The starting design is a helical minibinder of 94 residues, directed against a phosphodiester glycosidase domain-containing protein from Catenulisporales.

Target sequence: MTNTGTGWRLSDADDAGVGYDGEQARRLIGSRFAWATAETWFAADDGRRLGVVTNGARAMVILVNGDDDPGEHLAAFGAEGESCGYILANGQSDTYADRDTVPLDTAGRAVAHLIDHGTWPDDVGVIADRGDPT

Starting design: MEEEKLSSPMRLYLKHKFNRIFGGNLKALKKALKLLENEKEFEKFLSKLVKIPDEKTKNFFKDKKELFIKFLENYIKVQEKRYEEIEKEKKKKQ

A model of the two together, with the target as the first chain:
């Protein structure tokens, strides 16, 4: 019996409910950019959800708080412009500002760190998605 | 000056919530859309998406009501086109 102990599970595929550690999640995200299934979601035991959508080069990474509250997303401060080709689970293609995404390798590393340690890495930008936090 | 939109992460979040809560039930979303100009119905709909939001979050969505409605209209159009494509693919499968 394999128990990751992280409290995170895959929630967007036929094998939903399978526990994931950070390395497993990083590998999955890297393999999914390969085409029709670019959107990946994980669910935590405490009710948070972690979403990743990639276009093969970059990823949008969002962390939804408990109670399904908008939470935060990873950012590349200083990046300008937009990139397309983000394919969602419903087949829709999206375009996101590069400021609101990170390189795919960074996304994989950050997601793994969050799953394994409960925090984002110190070297990744984060933007709060709720209204004015103060 | 570009037309204002909901932010990219907000758009992804909302699409995910629509998919999870409504399960692709476009009829239910279309009915909800018709009611959203009413303030009480708008707040009721938001409560399905964001449980127990603080006052700043409520005010954010009230201030962006027109953008939210426009976003939902576009989501429905895209989903209708997607379902039409699925039906065409089924007919080709003979």
């Amino acid at each position: 019996m394999t128990n990751t102990g992280t409290g995170w599970r895959l929630s967007d595929a036929d094998d939903a409910g399978v526990g994931y550690d950070g390395e497993q999640a990083r590998r999955l995200i890297g393999s999914r950019f390969a085409w029709a299934t670019a959107e990946t979601w994980f669910a935590a035991d405490d009710g948070r959800r972690l979403g990743v959508v990639t276009n093969g080069a970059r990823a949008m990474v969002i962390l939804v708080n408990g109670d399904d509250d908008p939470g935060e997303h990873l950012a590349a401060f200083g990046a300008e412009g937009e990139s397309c080709g983000y394919i969602l689970a419903n087949g829709q293609s999206d375009t996101y500002a590069d400021r609101d995404t990170v390189p795919l390798d960074t996304a994989g590393r950050a997601v793994a760190h969050l799953i394994d340690h409960g925090t984002w890495p110190d070297d990744v930008g984060v933007i709060a998605d709720r209204g004015d936090p103060t | 000056m570009e037309e204002e939109k909901l932010s990219s992460p907000m758009r992804l979040y909302l699409k995910h919530k629509f998919n999870r809560i409504f399960g692709g039930n476009l009829k239910a979303l279309k009915k909800a859309l018709k009611l959203l100009e009413n303030e009480k119905e708008f707040e009721k709909f938001l409560s399905k998406l964001v449980k127990i939001p603080d006052e700043k979050t409520k005010n954010f969505f009230k201030d962006k009501k027109e953008l939210f409605i426009k976003f939902l209209e576009n989501y429905i159009k895209v989903q209708e086109k997607r379902y039409e494509e699925i039906e065409k693919e089924k007919k080709k499968k003979q």

All structures here are models, and every reported effect on binding comes from calculation rather than experiment.

The binder lays helix 1 across the target's strands and neighbouring loops. Its L12 sits in a hydrophobic patch formed by target V53, M60, I62 and L88, with binder P9, Y13 and H16 making contacts on either side. Helix 4 reaches target N90 and Q92, and the binder's loop residue D54 forms a salt bridge with target R130. Each round makes substitutions in the parent sequence, the best design so far, and is judged against it.

Round 1 tests P9H+L12H. Binder P9 rests against target M60, H73, D100 and D129, while L12 occupies the hydrophobic patch. The prediction for P9H+L12H is that binding goes down. The variant cannot be placed reliably on the target, so its contacts are unknown. Polar rings may be poor replacements for these nonpolar side chains, though their effects cannot be separated. The parent stands.

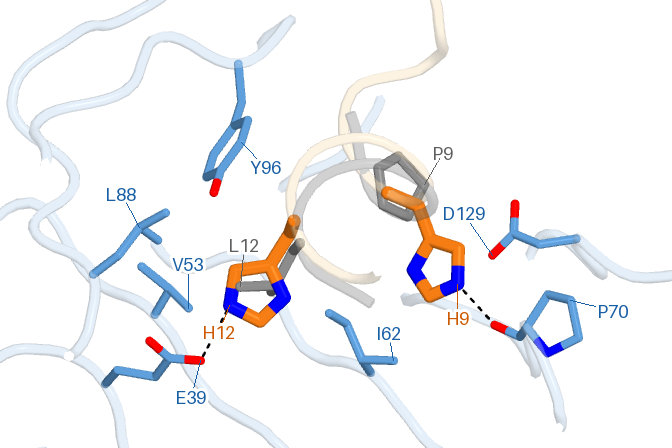
P9H+L12H near target V53, I62, L88 and D129, with old side chains in gray, new ones in orange and target residues in blue. Dashes in these pictures mark polar contacts in a single prediction; only those that persist from model to model count as bonds in the text.

Round 2 tests H16L. The binder's histidine lies against target W41. Under the H16L variant, interaction with the target is predicted to be strongly disfavoured, and it is dropped. No dependable bound arrangement emerges. Leucine is neither aromatic nor able to hydrogen bond, and either property could matter beside a tryptophan.

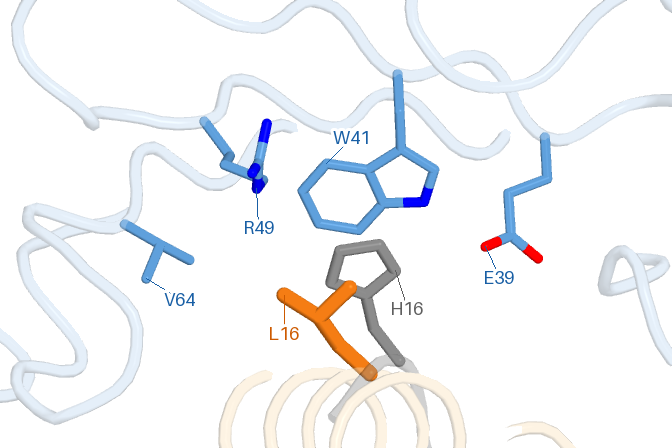
H16L with target E39, W41, R49 and V64.

Round 3 combines P9R, at the proline beside target M60 and H73, with T57S, at a helix 4 threonine that only grazes target R130. One would expect this variant to bind more weakly than the parent, which is retained. Its placement is uncertain. Together with round 1, this suggests that large polar side chains fit poorly at position 9, although neither round changes the proline alone.

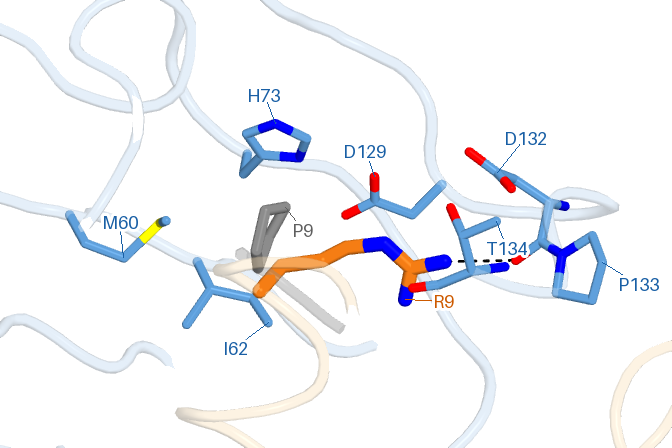
P9R with target M60, I62, H73 and D129.

Round 4 tests R11L. The binder's arginine hydrogen bonds to the backbone of target T95. Owing to R11L, the modelled complex weakens, and the arginine stays. The model settles on no clear arrangement, but leucine has no side-chain donor, so loss of that bond is a plausible cause.

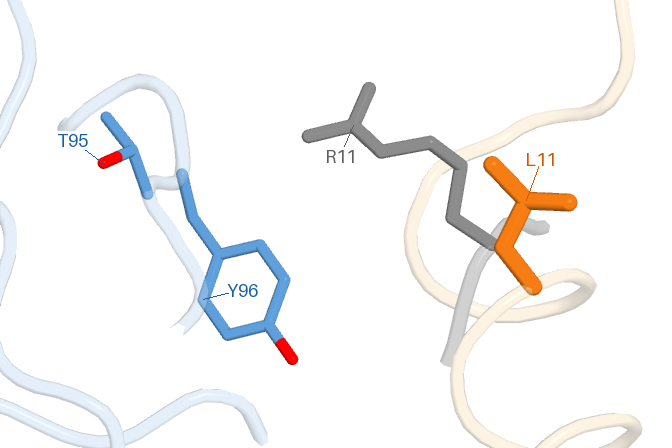
R11L with target T95 and Y96.

Round 5 tests R11L+L12Q, changing both the partner of target T95 and the leucine in the hydrophobic patch. Here predicted binding goes down sharply, and the pair is discarded. Again there are no trustworthy contacts to inspect. The loss exceeds that of R11L alone, which implicates L12Q, probably because an amide is costly to bury among nonpolar side chains.

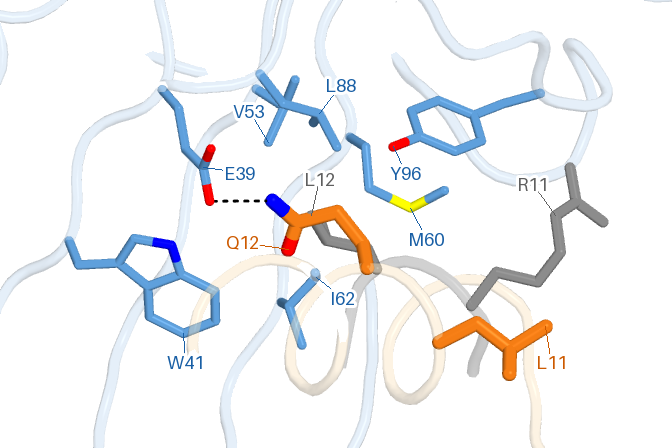
R11L+L12Q with target W41, V53, M60, I62, L88 and Y96.

Round 6 tests Q79F. This helix 4 glutamine touches target N90 and hydrogen bonds to it. Under Q79F, the computed interaction is essentially unaffected, and the parent is kept. The phenylalanine only brushes N90. Elsewhere, binder K51 gains a backbone hydrogen bond with target D67 and binder F61 meets target P70, while binder K17 stops lying against target D68. The glutamine's bond appears dispensable, or its loss is offset.

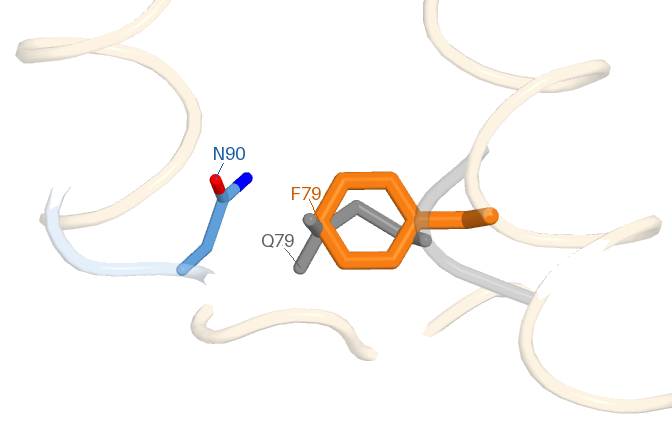
Q79F with target N90.

Round 7 tests S8M+Q79M, replacing binder residues that touch target Y96 and N90, respectively. One would expect this variant to bind about as tightly as the parent, so it is not adopted. M8 meets target M60 and D100, and M79 still touches N90. The binder also shifts: its S7 engages target P70, and its P9 leaves target M60 and H73 for I62. Contacts seem to be exchanged without net benefit.

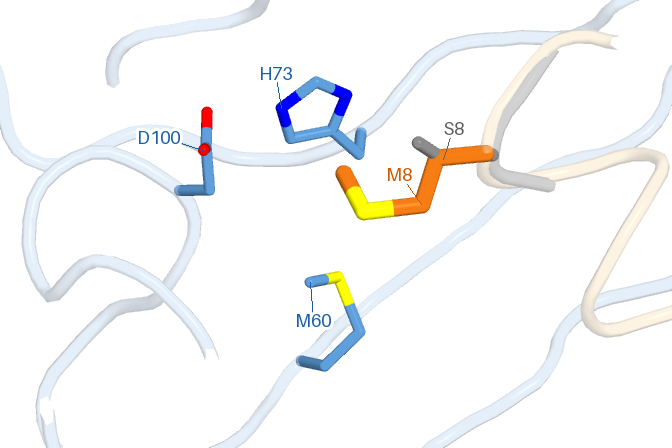
S8M with target M60, H73 and D100, the old binder superimposed on the new pose.

Round 8 tests R11Y+K15L. Binder R11 bonds to the target T95 backbone, while K15 lies along target L88 and Q92 and forms a salt bridge with D94. With these substitutions the complex is predicted to weaken, and neither is kept. The variant's position is unresolved. Removing two positive charges near an aspartate may be responsible, but their shares are unknown.

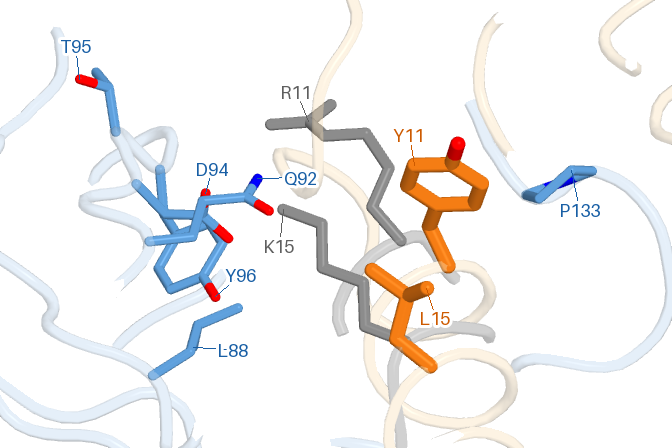
R11Y+K15L with target L88, Q92, D94, T95 and Y96.

Round 9 tests N19H, at a helix 1 position with no steady target contact. For N19H, predicted binding goes up, and the variant becomes the parent sequence. The histidine has no steady contact either. Binder S8 gains a hydrogen bond to the backbone of target A97 and binder R11 a salt bridge with target D94, while binder M10 loses target P70. The benefit may be indirect, since the histidine's own contacts do not explain it.

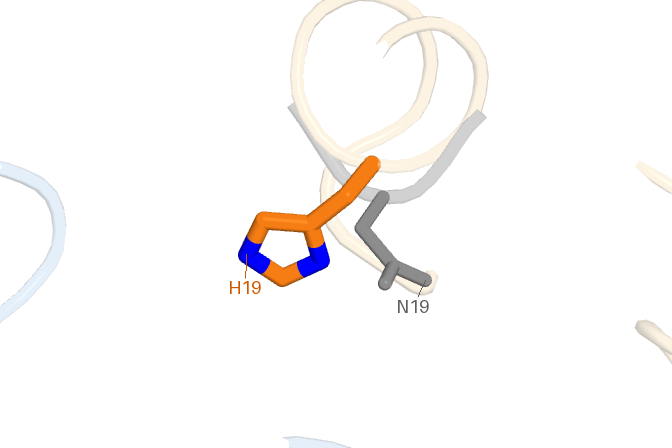
N19H, with no target residue close enough to be drawn.

Round 10 tests R11K+Y13F. Binder R11 now engages both target D94 and T95. Binder Y13 lies against target V64, D68 and P70 and hydrogen bonds to the D68 backbone. Under this pair, the modelled interaction is disfavoured, and the parent is unchanged. K11 keeps the T95 bond but loses the salt bridge, and F13 keeps the ring contacts but loses its hydrogen bond. Nearby polar contacts rearrange, with binder K15 switching from target E39 to D94. Either the guanidinium or the hydroxyl could be what these conservative substitutions lack.

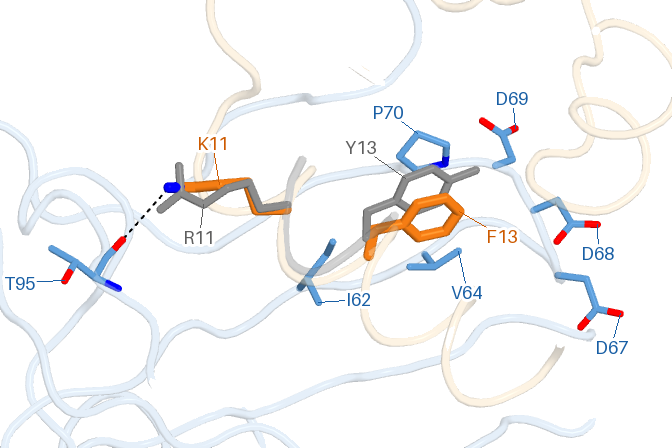
R11K+Y13F with target V64, D68, P70 and T95.

Round 11 tests H16L+T57S. In this parent, binder H16 touches target W41 and hydrogen bonds to R49, while binder T57 bonds to the backbone of target G131. One would expect the variant to bind far more weakly, and it is set aside. It has no reliable placement. H16L alone gave a large predicted loss in round 2, so it could account for this result without any help from T57S.

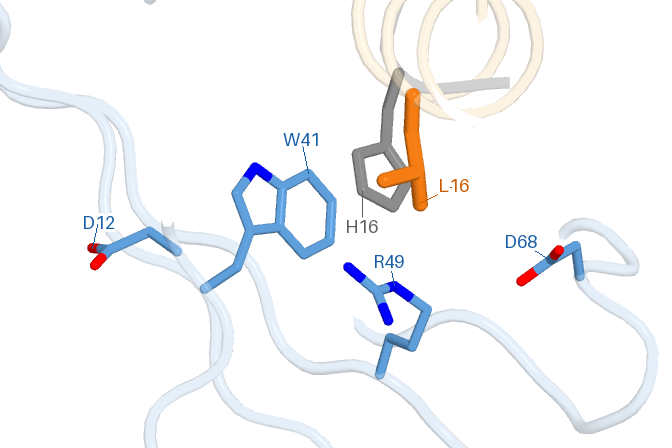
H16L with target D12, W41, R49 and D68.

Round 12 tests L49I+Q79R. Binder L49, in helix 3, has only marginal contact with target D68, and binder Q79 hydrogen bonds to target N90. Owing to this pair, the computed complex weakens, so the parent remains. Neither new residue holds a steady contact. Since Q79F lost the N90 bond without a clear penalty, that loss is an incomplete explanation. The added charge or the β-branched isoleucine in a helix might contribute.

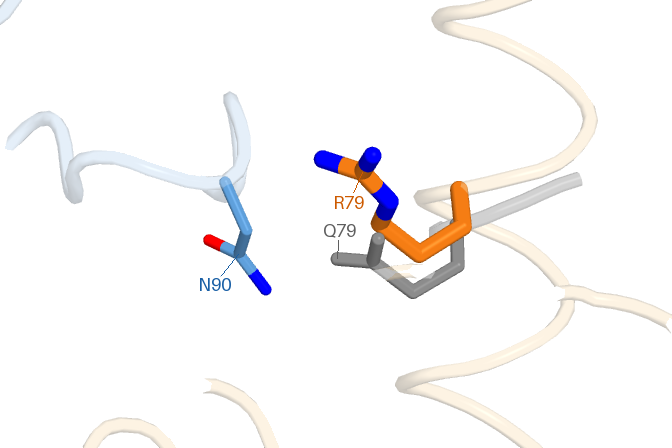
Q79R with target N90.

Round 13 tests N74D, at a helix 4 residue that just reaches target Q92. With N74D, predicted binding goes down, and the asparagine is retained. The aspartate makes no steady contact. Binder S8 loses its bond to target A97 and binder P9 leaves target D100, although binder M10 regains target P70 and binder R82 bonds to the target N90 backbone. Extra negative charge may be unwelcome near this acidic target, but the contacts do not establish that.

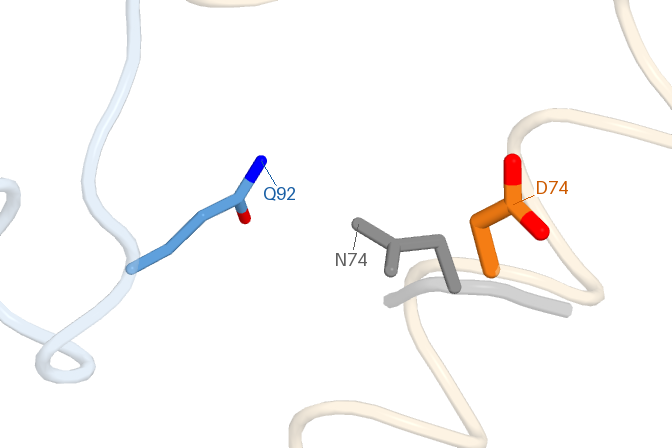
N74D with target Q92.

Round 14 tests K56R+R82I, both in helix 4. Binder K56 forms a salt bridge with target D132, and binder R82 rests against target N90. Under this variant, interaction is predicted to be favoured, and both substitutions enter the parent sequence. R56 only skims target R130, G131 and D132, whereas I82 settles against target G91 and Q92. Binder K15 gains bonds to target Q92 and D94, while the bond from binder S8 to target A97 and the salt bridge from binder R11 to target D94 disappear. A compact nonpolar side chain may suit the surface at G91, though neither substitution can be credited alone.

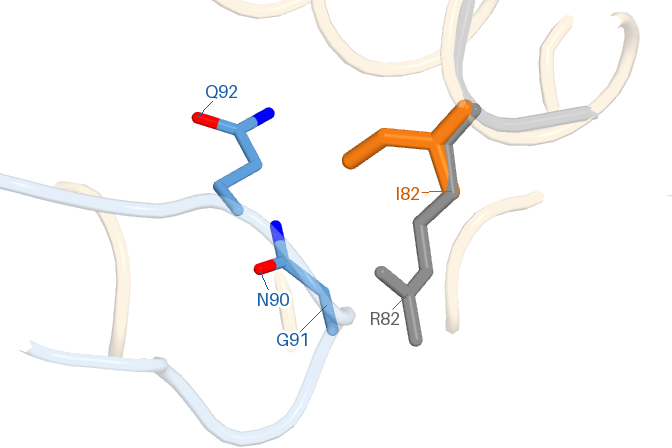
R82I with target N90, G91 and Q92, the old binder superimposed on the new pose.

Round 15 tests K17L. This helix 1 lysine paired with target D68 in the starting design but has no steady contact in the current parent. One would expect K17L to bind much more weakly, and the lysine is kept. L17 touches D68 and binder L12 reaches target W41, but binder Y75 loses its hold on target N90 and Q92. Leucine offers an acidic loop no compensating charge, and the distant losses suggest that the binder sits differently.

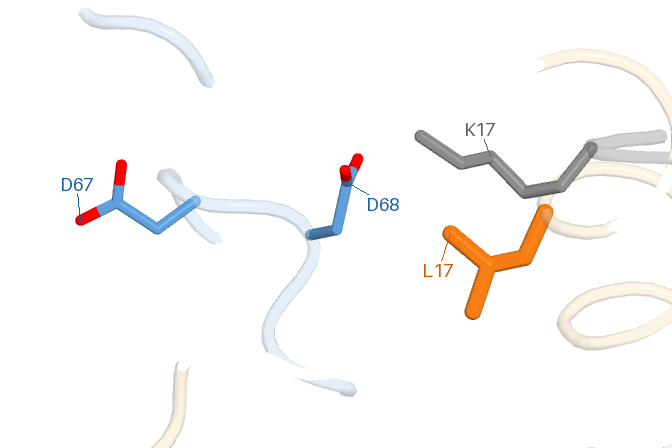
K17L with target D67 and D68.

Round 16 tests L12F. The binder's leucine currently contacts target V53, I62 and L88. Owing to L12F, the modelled complex strengthens, and the substitution is adopted. Phenylalanine keeps those contacts and extends to target E39, W41, G51, M60 and Y96. Binder S8 regains its bond to target A97, and both S8 and P9 meet target D100, while binder Y13 lies less closely against target D68. The larger nonpolar ring probably fills room that leucine left empty, consistent with the predicted losses in the variants carrying polar residues here.

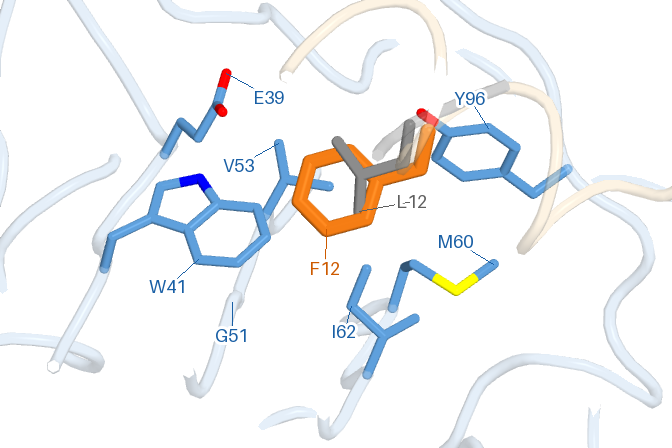
L12F with target E39, W41, G51, V53, M60, I62 and Y96.

The best design overall carries L12F+N19H+K56R+R82I. It is predicted to bind far better than the starting design, and its interface is modelled with confidence.

Final design: MEEEKLSSPMRFYLKHKFHRIFGGNLKALKKALKLLENEKEFEKFLSKLVKIPDERTKNFFKDKKELFIKFLENYIKVQEKIYEEIEKEKKKKQ

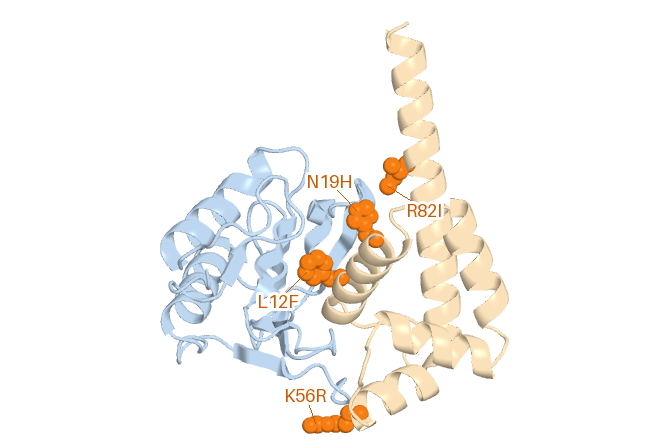
The final complex, with the target in pale blue, the binder in pale orange and side chains that differ from the start as orange spheres.

Against this target, the predictions favour a binder anchored by helix 1, with a large nonpolar ring at position 12 over target V53, M60, I62 and L88. They favour histidine at 16 beside target W41 and R49, arginine at 11 for the target T95 backbone, and lysine at 17, which pairs with target D68 in the final model. Histidine is also preferred at 19, where it ends up touching target N90. Support for binder P9, Y13 and K15 is less direct, because each was changed only in combination.

On helix 4, the favoured design has isoleucine at 82 against target G91 and Q92, introduced together with arginine at 56. Its Y75 bonds to target N90 and Q92, while position 79 tolerates phenylalanine or, alongside S8M, methionine. The predictions argue against polar side chains at binder position 12, aspartate at 74, and leucine at 11, 16 or 17: added hydrophobic bulk is favoured over the target's hydrophobic patch, while the binder residues around it do better with their polar groups intact.